The target is a response regulator transcription factor from Comamonadaceae, possibly a single domain of it.

Target sequence: MKQRVFLAEDLSRMRGLLVDLFSSTGDFQVVGTACTEQEAERWLASHGDEWDLAIIDLVLDEGSGTNVVKRARQKNYGGVVAVLASCVTENLREHCYALGADTVFDEAETGRFLLWLGKVGADLPAPPGPGARVLPAVRA

Starting minibinder: METRKERIDRKAINYYRLFAEYLLIKIKALDDDNPEKKKELKEELKKRYKEFKEDFPNVKEAFEKFYKEVLKELDN

In silico complex, binder last:
């Protein structure tokens, strides 16, 4: 059964390439995309927990990707939330974890991202109870 | 320090690298029993290389340099 992916990425060329990457895996299916925080909010409001993995860029055309992380976690505490962003600092990682991200990758960390993605495709963890999620344990 | 255009250009390189590394993994996992699938994946690598090189001309040389490495991996 394919994992359902929600993708928040504002740049059409990058978004298309990620869609192609996921559709070529056999393990994933992109079920929604958003270019802005507002689009992401609408999609998440309409689809709730109808996704297994969210890939979120922190820099969107309009709005903030960190707000998208927060919303994704609010709508689906069992889904896997990953940030894929530029110039990731430790302060940024900690902020994203506090908002509900499971992992944060710098876009240059391609090998770490791919290794992690292979594990997620085979082994998405069951969620802990509400408020019990321990987020920093899975980092590449 | 980095302009938005510079960030977008660097992002384009990193996204193509991600895609290429993934497809190289898939190609290496296919044995000689799947030549048509290997060809399809190699064509996708080339197609996306050409698209990104054209769309992000300020980093054309970086794409060309990286694609030479992709070709070396495909020959192994």
């Amino acid at each position: 059964m394919k994992q359902r992916v929600f993708l928040a990425e504002d740049l059409s060329r990058m978004r298309g390439l990620l869609v192609d990457l996921f559709s070529s895996t056999g393990d994933f299916q992109v079920v929604g995309t958003a270019c802005t925080e507002q689009e992401a909010e609408r999609w998440l409001a309409s689809h709730g927990d109808e996704w297994d993995l969210a890939i979120i860029d922190l820099v969107l055309d309009e709005g903030s990707g960190t707000n998208v992380v927060k919303r994704a976690r609010q709508k689906n505490y069992g889904g896997v939330v990953a940030v894929l962003a530029s110039c990731v600092t430790e302060n940024l990682r900690e902020h994203c974890y506090a908002l509900g991200a499971d992992t944060v990758f710098d876009e240059a960390e391609t090998g770490r991202f791919l290794l992690w993605l292979g594990k997620v495709g085979a082994d998405l963890p069951a969620p802990p109870g509400p408020g019990a999620r321990v987020l920093p344990a899975v980092r590449a | 320090m980095e302009t938005r255009k510079e960030r977008i250009d660097r992002k384009a390189i990193n996204y193509y690298r991600l895609f290429a590394e993934y497809l190289l993994i898939k190609i290496k996992a296919l044995d000689d029993d799947n030549p048509e699938k290997k060809k399809e994946l190699k064509e996708e690598l080339k197609k996306r290389y050409k698209e990104f090189k054209e769309d992000f001309p300020n980093v054309k040389e970086a794409f060309e340099k990286f694609y030479k490495e992709v070709l070396k991996e495909l020959d192994n």

All structures and binding outcomes here are computer predictions, not measurements.

## Mutant 1: Y22P

Binder Tyr22, in helix 1, rests against target Leu21, Thr25 and Leu114. Swapping in Y22P is predicted to leave a far weaker binder than the starting design, our first incumbent. No reliable complex emerges, probably because proline both removes the ring's packing and disrupts the helix.

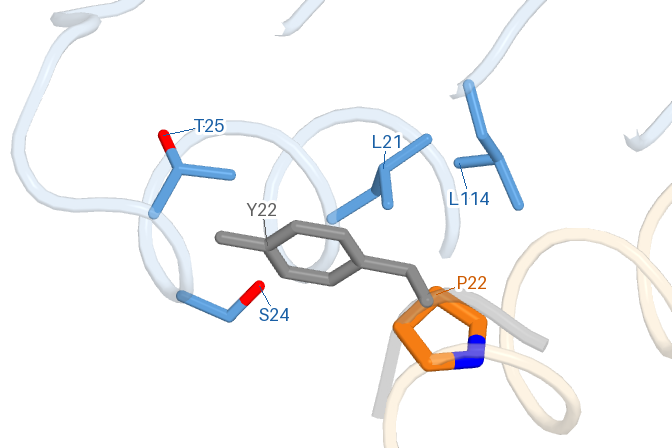
Y22P, with the old side chain gray, the new one orange, and target Leu21, Ser24, Thr25 and Leu114 blue. Dashes in these pictures mark polar contacts in a single prediction; the description keeps to bonds found in a majority of the models.

## Mutant 2: K11N+E51Q+F52I

Binder Lys11 forms salt bridges with target Glu9, Asp10 and Asp57. In helix 2, binder Glu51 pairs with target Arg13, while binder Phe52 touches target Arg13 and Leu17. This variant is a much weaker predicted binder than the incumbent, with no dependable pose. Losing complementary charges is a plausible cause, though the smaller side chain at 52 may contribute.

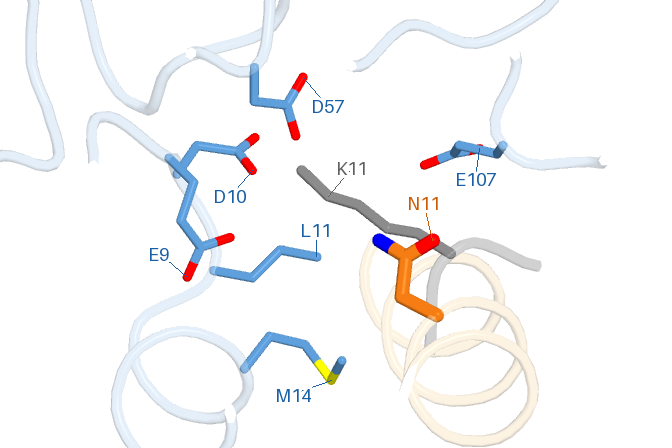
K11N near target Glu9, Asp10, Asp57 and Glu107.

## Mutant 3: A12W+E21T+K26S

Along binder helix 1, Ala12 grazes target Met14, Glu21 hydrogen-bonds to target Thr110, and Lys26 bonds to the backbone of target Ser24. With all three mutated, modelled binding drops sharply, and the binder's placement becomes uncertain. Tryptophan may crowd the interface, or the shorter threonine and serine may fail to reach their partners.

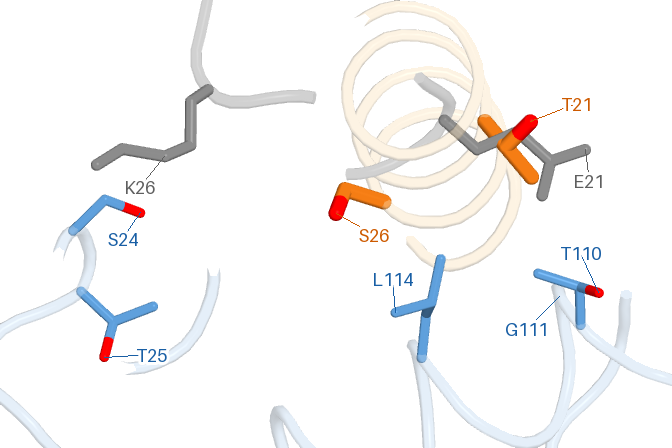
E21T and K26S with target Ser24, Thr25, Thr110 and Leu114.

## Mutant 4: E2K+L18E+F52M

Binder Leu18 nestles among target Leu21, Thr110, Phe113 and Leu114. Binder Phe52 meets target Arg13 and Leu17, while binder Glu2, in a loop, has no lasting contact. The mutant's predicted binding is greatly diminished. There is no trustworthy pose to inspect, but placing a charge in a hydrophobic pocket is usually costly, making L18E the leading suspect.

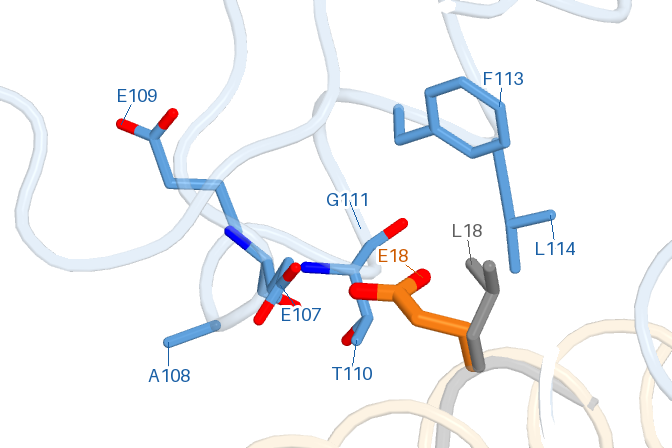
L18E, overlaid on the incumbent's pose, near target Thr110, Phe113 and Leu114.

## Mutant 5: K11I+F19W

Besides its salt bridges, binder Lys11 lies against target Leu11, Met14 and Glu107. Binder Phe19 covers target Leu17, Asp20 and Leu21. Scoring K11I+F19W suggests far poorer binding, with no settled arrangement of the chains. Isoleucine cannot pair with the target's acids, and tryptophan may be too large; either could be responsible.

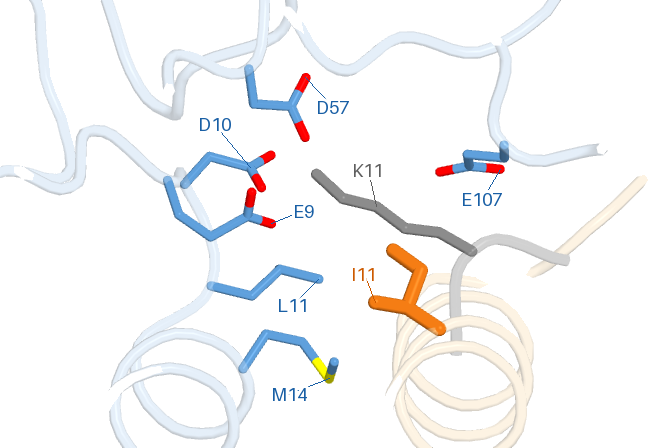
K11I among target Glu9, Asp10, Leu11, Met14 and Asp57.

## Mutant 6: F19Y+Y22F

Binder Phe19 and Tyr22 sit a helical turn apart and both touch target Leu21. One gains a hydroxyl and the other loses one. Swapping in this pair is expected to leave a far weaker binder. No convincing complex forms, and the earlier contacts do not explain so large a loss from such small changes.

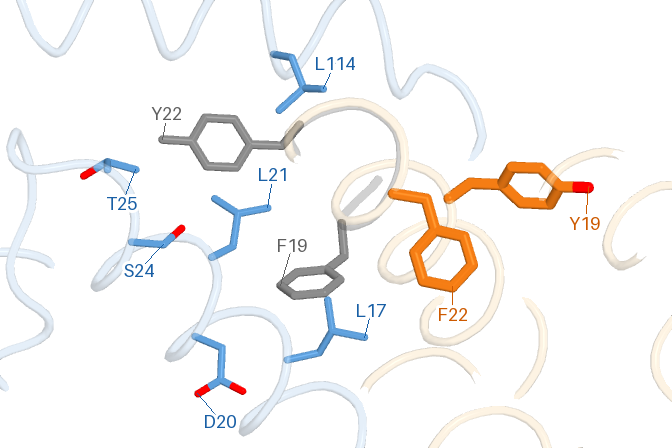
F19Y+Y22F, overlaid on the incumbent's pose, with target Leu17, Asp20, Leu21 and Ser24.

## Mutant 7: L18F+K26H

Binder Leu18 occupies the pocket by target Phe113 and Leu114, and binder Lys26 reaches the backbone of target Ser24. The L18F+K26H variant is computed to bind much more weakly than the incumbent, and cannot be placed reliably. A rigid ring may not fit where leucine does, and histidine may be too short to keep the hydrogen bond.

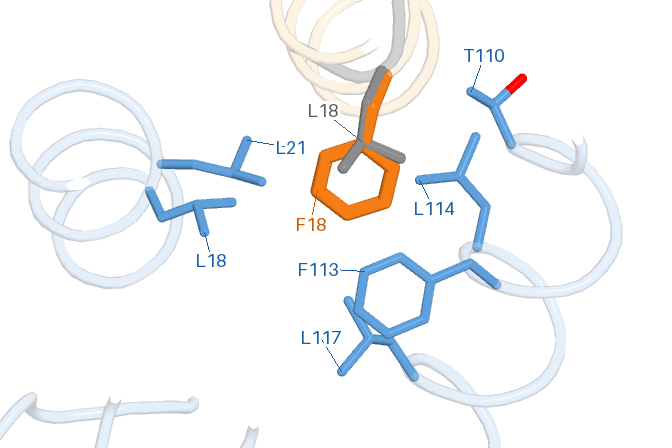
L18F beside target Leu18, Leu21, Phe113 and Leu114.

## Mutant 8: R17L+R48L

Binder Arg17 brushes target Thr110. Binder Arg48, in helix 2, forms a salt bridge with target Asp20 but lies near the like charge of target Arg13. With both turned to leucine, modelled binding falls steeply, leaving no clear pose. The salt bridge may be worth more than any relief from repulsion, although R17L could also matter.

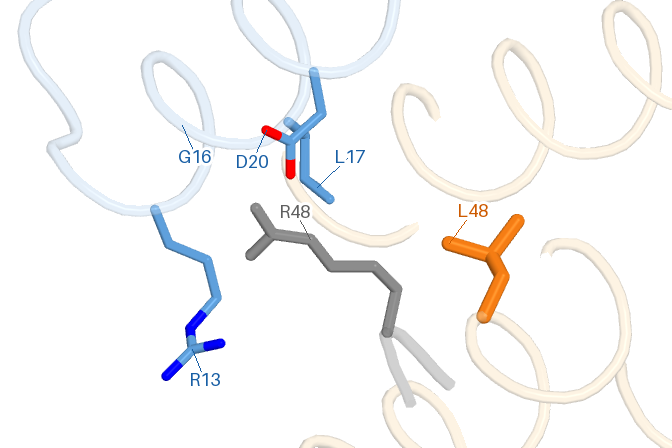
R48L with target Arg13, Leu17 and Asp20.

## Mutant 9: R7Y

Binder Arg7, early in helix 1, only skims target Val59 and Ser86. In mutant R7Y, predicted binding is enhanced, and it becomes the incumbent.

The tyrosine packs against both target residues, probably because a flat ring covers this patch better than a flexible, charged chain. Elsewhere, binder Lys11 trades its salt bridge with target Asp10 for one with Glu107. Binder Tyr22 gains a hydrogen bond to target Ser24, and binder Arg48 settles against target Leu17.

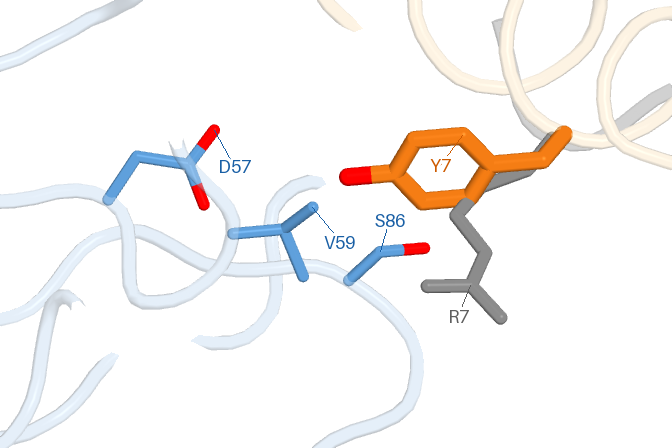
R7Y beside target Asp57, Val59 and Ser86.

## Mutant 10: R4H+Y15H

In the incumbent, binder Arg4 pairs with target Asp10. Binder Tyr15 hydrogen-bonds to target Glu9 and touches target Met14, Leu18 and Glu107. Scoring R4H+Y15H suggests much poorer binding.

Binder His15 keeps the tyrosine's partners, but His4 has no steady contact. Binder Lys11 shifts a salt bridge from target Glu107 back to Asp10 and leaves target Leu11. The lost charge pair at 4 and looser packing by the smaller ring at 15 may both contribute.

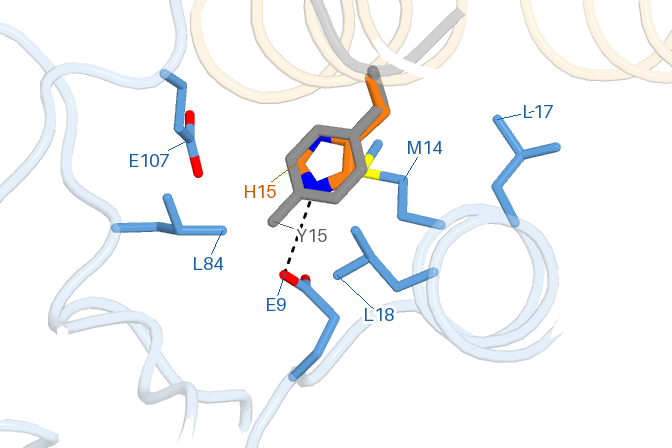
Y15H among target Glu9, Met14, Leu18 and Glu107.

## Mutant 11: R17K+F52H

Binder Arg17 lightly touches target Ala108 and Thr110, while binder Phe52 lies across target Arg13, Met14 and Leu17. Swapping in R17K+F52H is predicted to weaken binding greatly.

Binder Lys17 remains marginal, and His52 loses target Met14. Binder Phe19 also loses target Leu21, and binder Tyr22 its bond to target Ser24. A smaller, more polar ring at 52 probably suits this greasy surface less well, though its effect is not isolated.

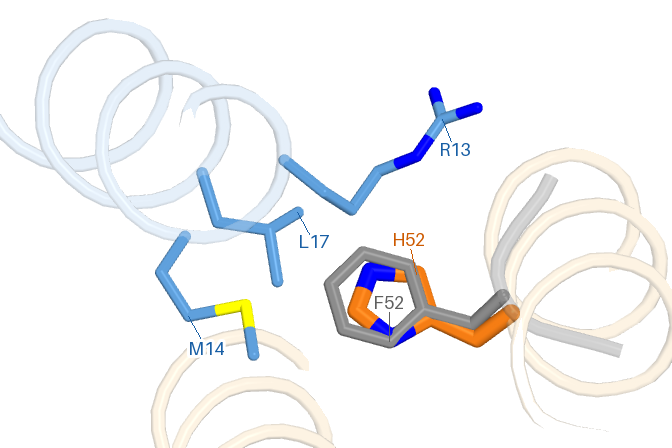
F52H with target Arg13, Met14 and Leu17.

## Mutant 12: N14K

Binder Asn14, midway along helix 1, sits against target Glu107 and Ala108. The N14K variant is a far weaker predicted binder than the incumbent and has no well-defined pose. A nearby glutamate does not guarantee a useful salt bridge: lysine may be too long here, or may compete with binder Lys11.

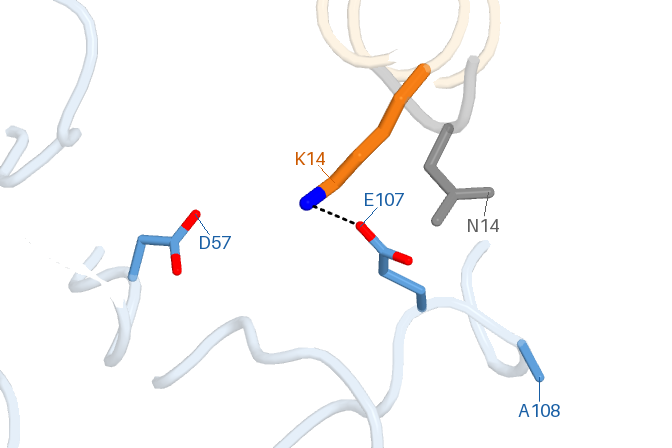
N14K near target Asp57, Glu107 and Ala108.

## Mutant 13: R10E+E21K+E51D

Binder Arg10 and Glu21 hydrogen-bond to target Ser86 and Thr110 respectively, and binder Glu51 pairs with target Arg13. With these mutations, binding drops, according to the model.

Binder Asp51 preserves the salt bridge, but Glu10 loses steady contact and Lys21 only grazes target Thr110 and Leu114. The bond from binder Tyr22 to target Ser24 also goes. These missing hydrogen bonds probably outweigh a new contact between binder Lys26 and target Thr25.

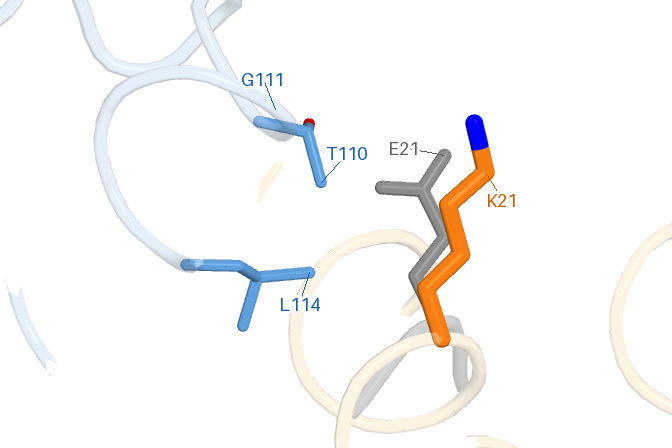
E21K beside target Thr110, Gly111 and Leu114.

## Mutant 14: Y15L+K26W

Binder Tyr15 bonds to target Glu9 while resting on target Met14 and Leu18, and binder Lys26 lies by target Ser24. This mutant's computed binding is severely diminished, with no credible complex. Leucine cannot make the tyrosine's hydrogen bond, and tryptophan may be too bulky at 26.

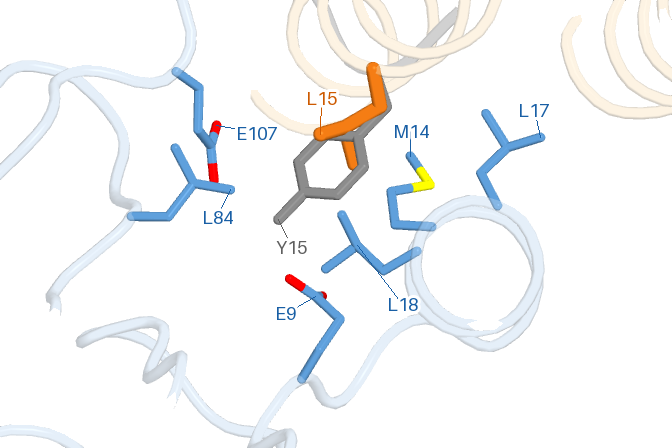
Y15L, overlaid on the incumbent's pose, with target Glu9, Met14, Leu18 and Glu107.

## Mutant 15: Y22H+I25L

Binder Tyr22 touches target Leu21, Thr25 and Leu114 and hydrogen-bonds to target Ser24. Binder Ile25 scarcely reaches target Leu114. Scoring Y22H+I25L suggests better binding, and both mutations join R7Y in the incumbent.

Binder His22 gives up target Thr25 but keeps the other contacts, including the hydrogen bond. Binder Leu25 now packs against target Leu114, although binder Phe19 loses target Leu21. Leucine's shape and greater preference for helices may explain the gain, but neither mutation is tested alone.

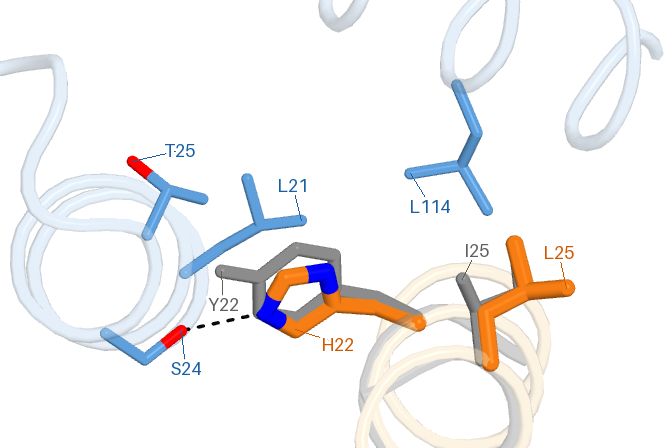
Y22H+I25L with target Leu21, Ser24, Thr25 and Leu114.

## Mutant 16: F19Y+E21L+F52W

On the binder, Phe19 touches target Leu17 and Asp20, Glu21 bonds to target Thr110, and Phe52 covers target Arg13, Met14 and Leu17. Swapping in all three is predicted to give a stronger binder, which becomes the incumbent.

Binder Leu21 replaces the hydrogen bond with packing against target Thr110 and Leu114. Binder Tyr19 recovers target Leu21, binder Trp52 retains target Arg13 and Leu17, and binder Lys26 adds a hydrogen bond to target Ser24. Two like-charge approaches also vanish, binder Glu44 to target Asp20 and binder Arg48 to target Arg13.

Broader hydrophobic contact and less repulsion plausibly share the credit. F19Y also appears in mutant 6, a reminder that a losing combination does not rule out each of its members.

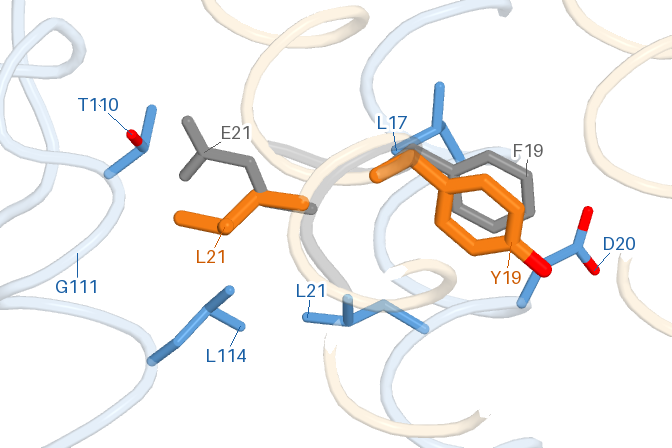
F19Y and E21L with target Leu17, Asp20, Leu21, Thr110 and Leu114.

## Mutant 17: R17Q+H22Y+W52F

Binder Arg17 now bonds to the backbone of target Ala108 and leans on target Thr110. Binder His22 meets target Leu21, Ser24 and Leu114, and binder Trp52 meets target Arg13 and Leu17. This variant is predicted to be a weaker binder than the incumbent.

Binder Gln17 loses the backbone bond, and binder Lys26 loses a bond to target Ser24. The restored binder Tyr22 and Phe52 keep their predecessors' partners, with the tyrosine adding target Thr25. In helix 2, binder Glu51 regains its salt bridge with target Arg13, but binder Arg48 again approaches that same positive charge. The lost hydrogen bonds and renewed repulsion are likely causes, though no single mutation can be blamed.

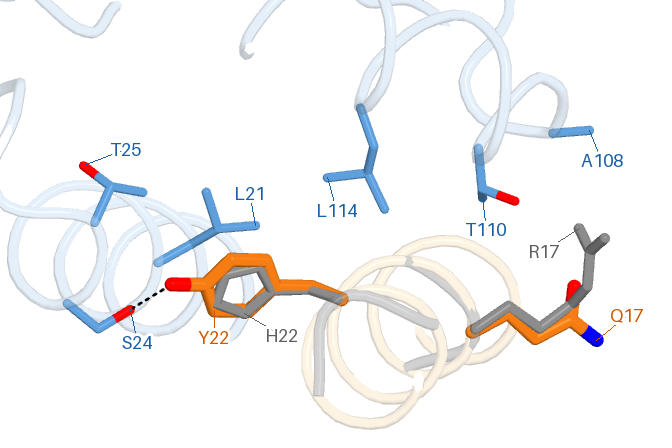
H22Y and R17Q with target Leu21, Ser24, Ala108 and Thr110.

## What the target wants from a binder

The best design is mutant 16, carrying R7Y+F19Y+E21L+Y22H+I25L+F52W, and it is predicted to bind far better than the start.

Final sequence: METRKEYIDRKAINYYRLYALHLLLKIKALDDDNPEKKKELKEELKKRYKEWKEDFPNVKEAFEKFYKEVLKELDN

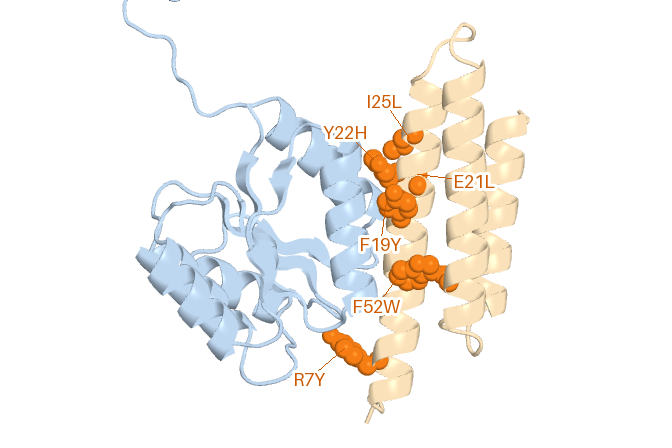
The whole final complex, with the target pale blue, the binder pale orange, and side chains that differ from the start as orange spheres.

The predictions favor an interface carried by binder helix 1. Near its start, they favor tyrosine at 7 against target Val59, the only gain traced to a single mutation, and arginine at 10 bonding to target Ser86. Lysine at 11 answers the acidic cluster of target Glu9, Asp57 and Glu107. A compact asparagine suits 14, tyrosine at 15 combines packing with a bond to target Glu9, and arginine at 17 reaches the backbone of target Ala108.

Further along, the favored binder offers leucines at 18 and 21 to the patch around target Thr110 and Leu114, and an aromatic ring at 19 to target Leu17 and Leu21. A hydrogen-bonding ring at 22 and lysine at 26 engage target Ser24. Binder Leu25 is retained, though it is not a main contact in the final complex. From helix 2 and the following loop, binder Arg48 and Asp55 pair with target Asp20 and Arg13 respectively, while large rings at 52 and 56 cover target Arg13, Met14 and Leu17.

The predictions argue most directly against proline at binder position 22 and lysine at 14. Less certainly, because these changes come in combinations, they disfavor removing the positive charges at 4, 11 or 48, putting a charge or a ring at 18, and shrinking the aromatic side chains at 15 or 52.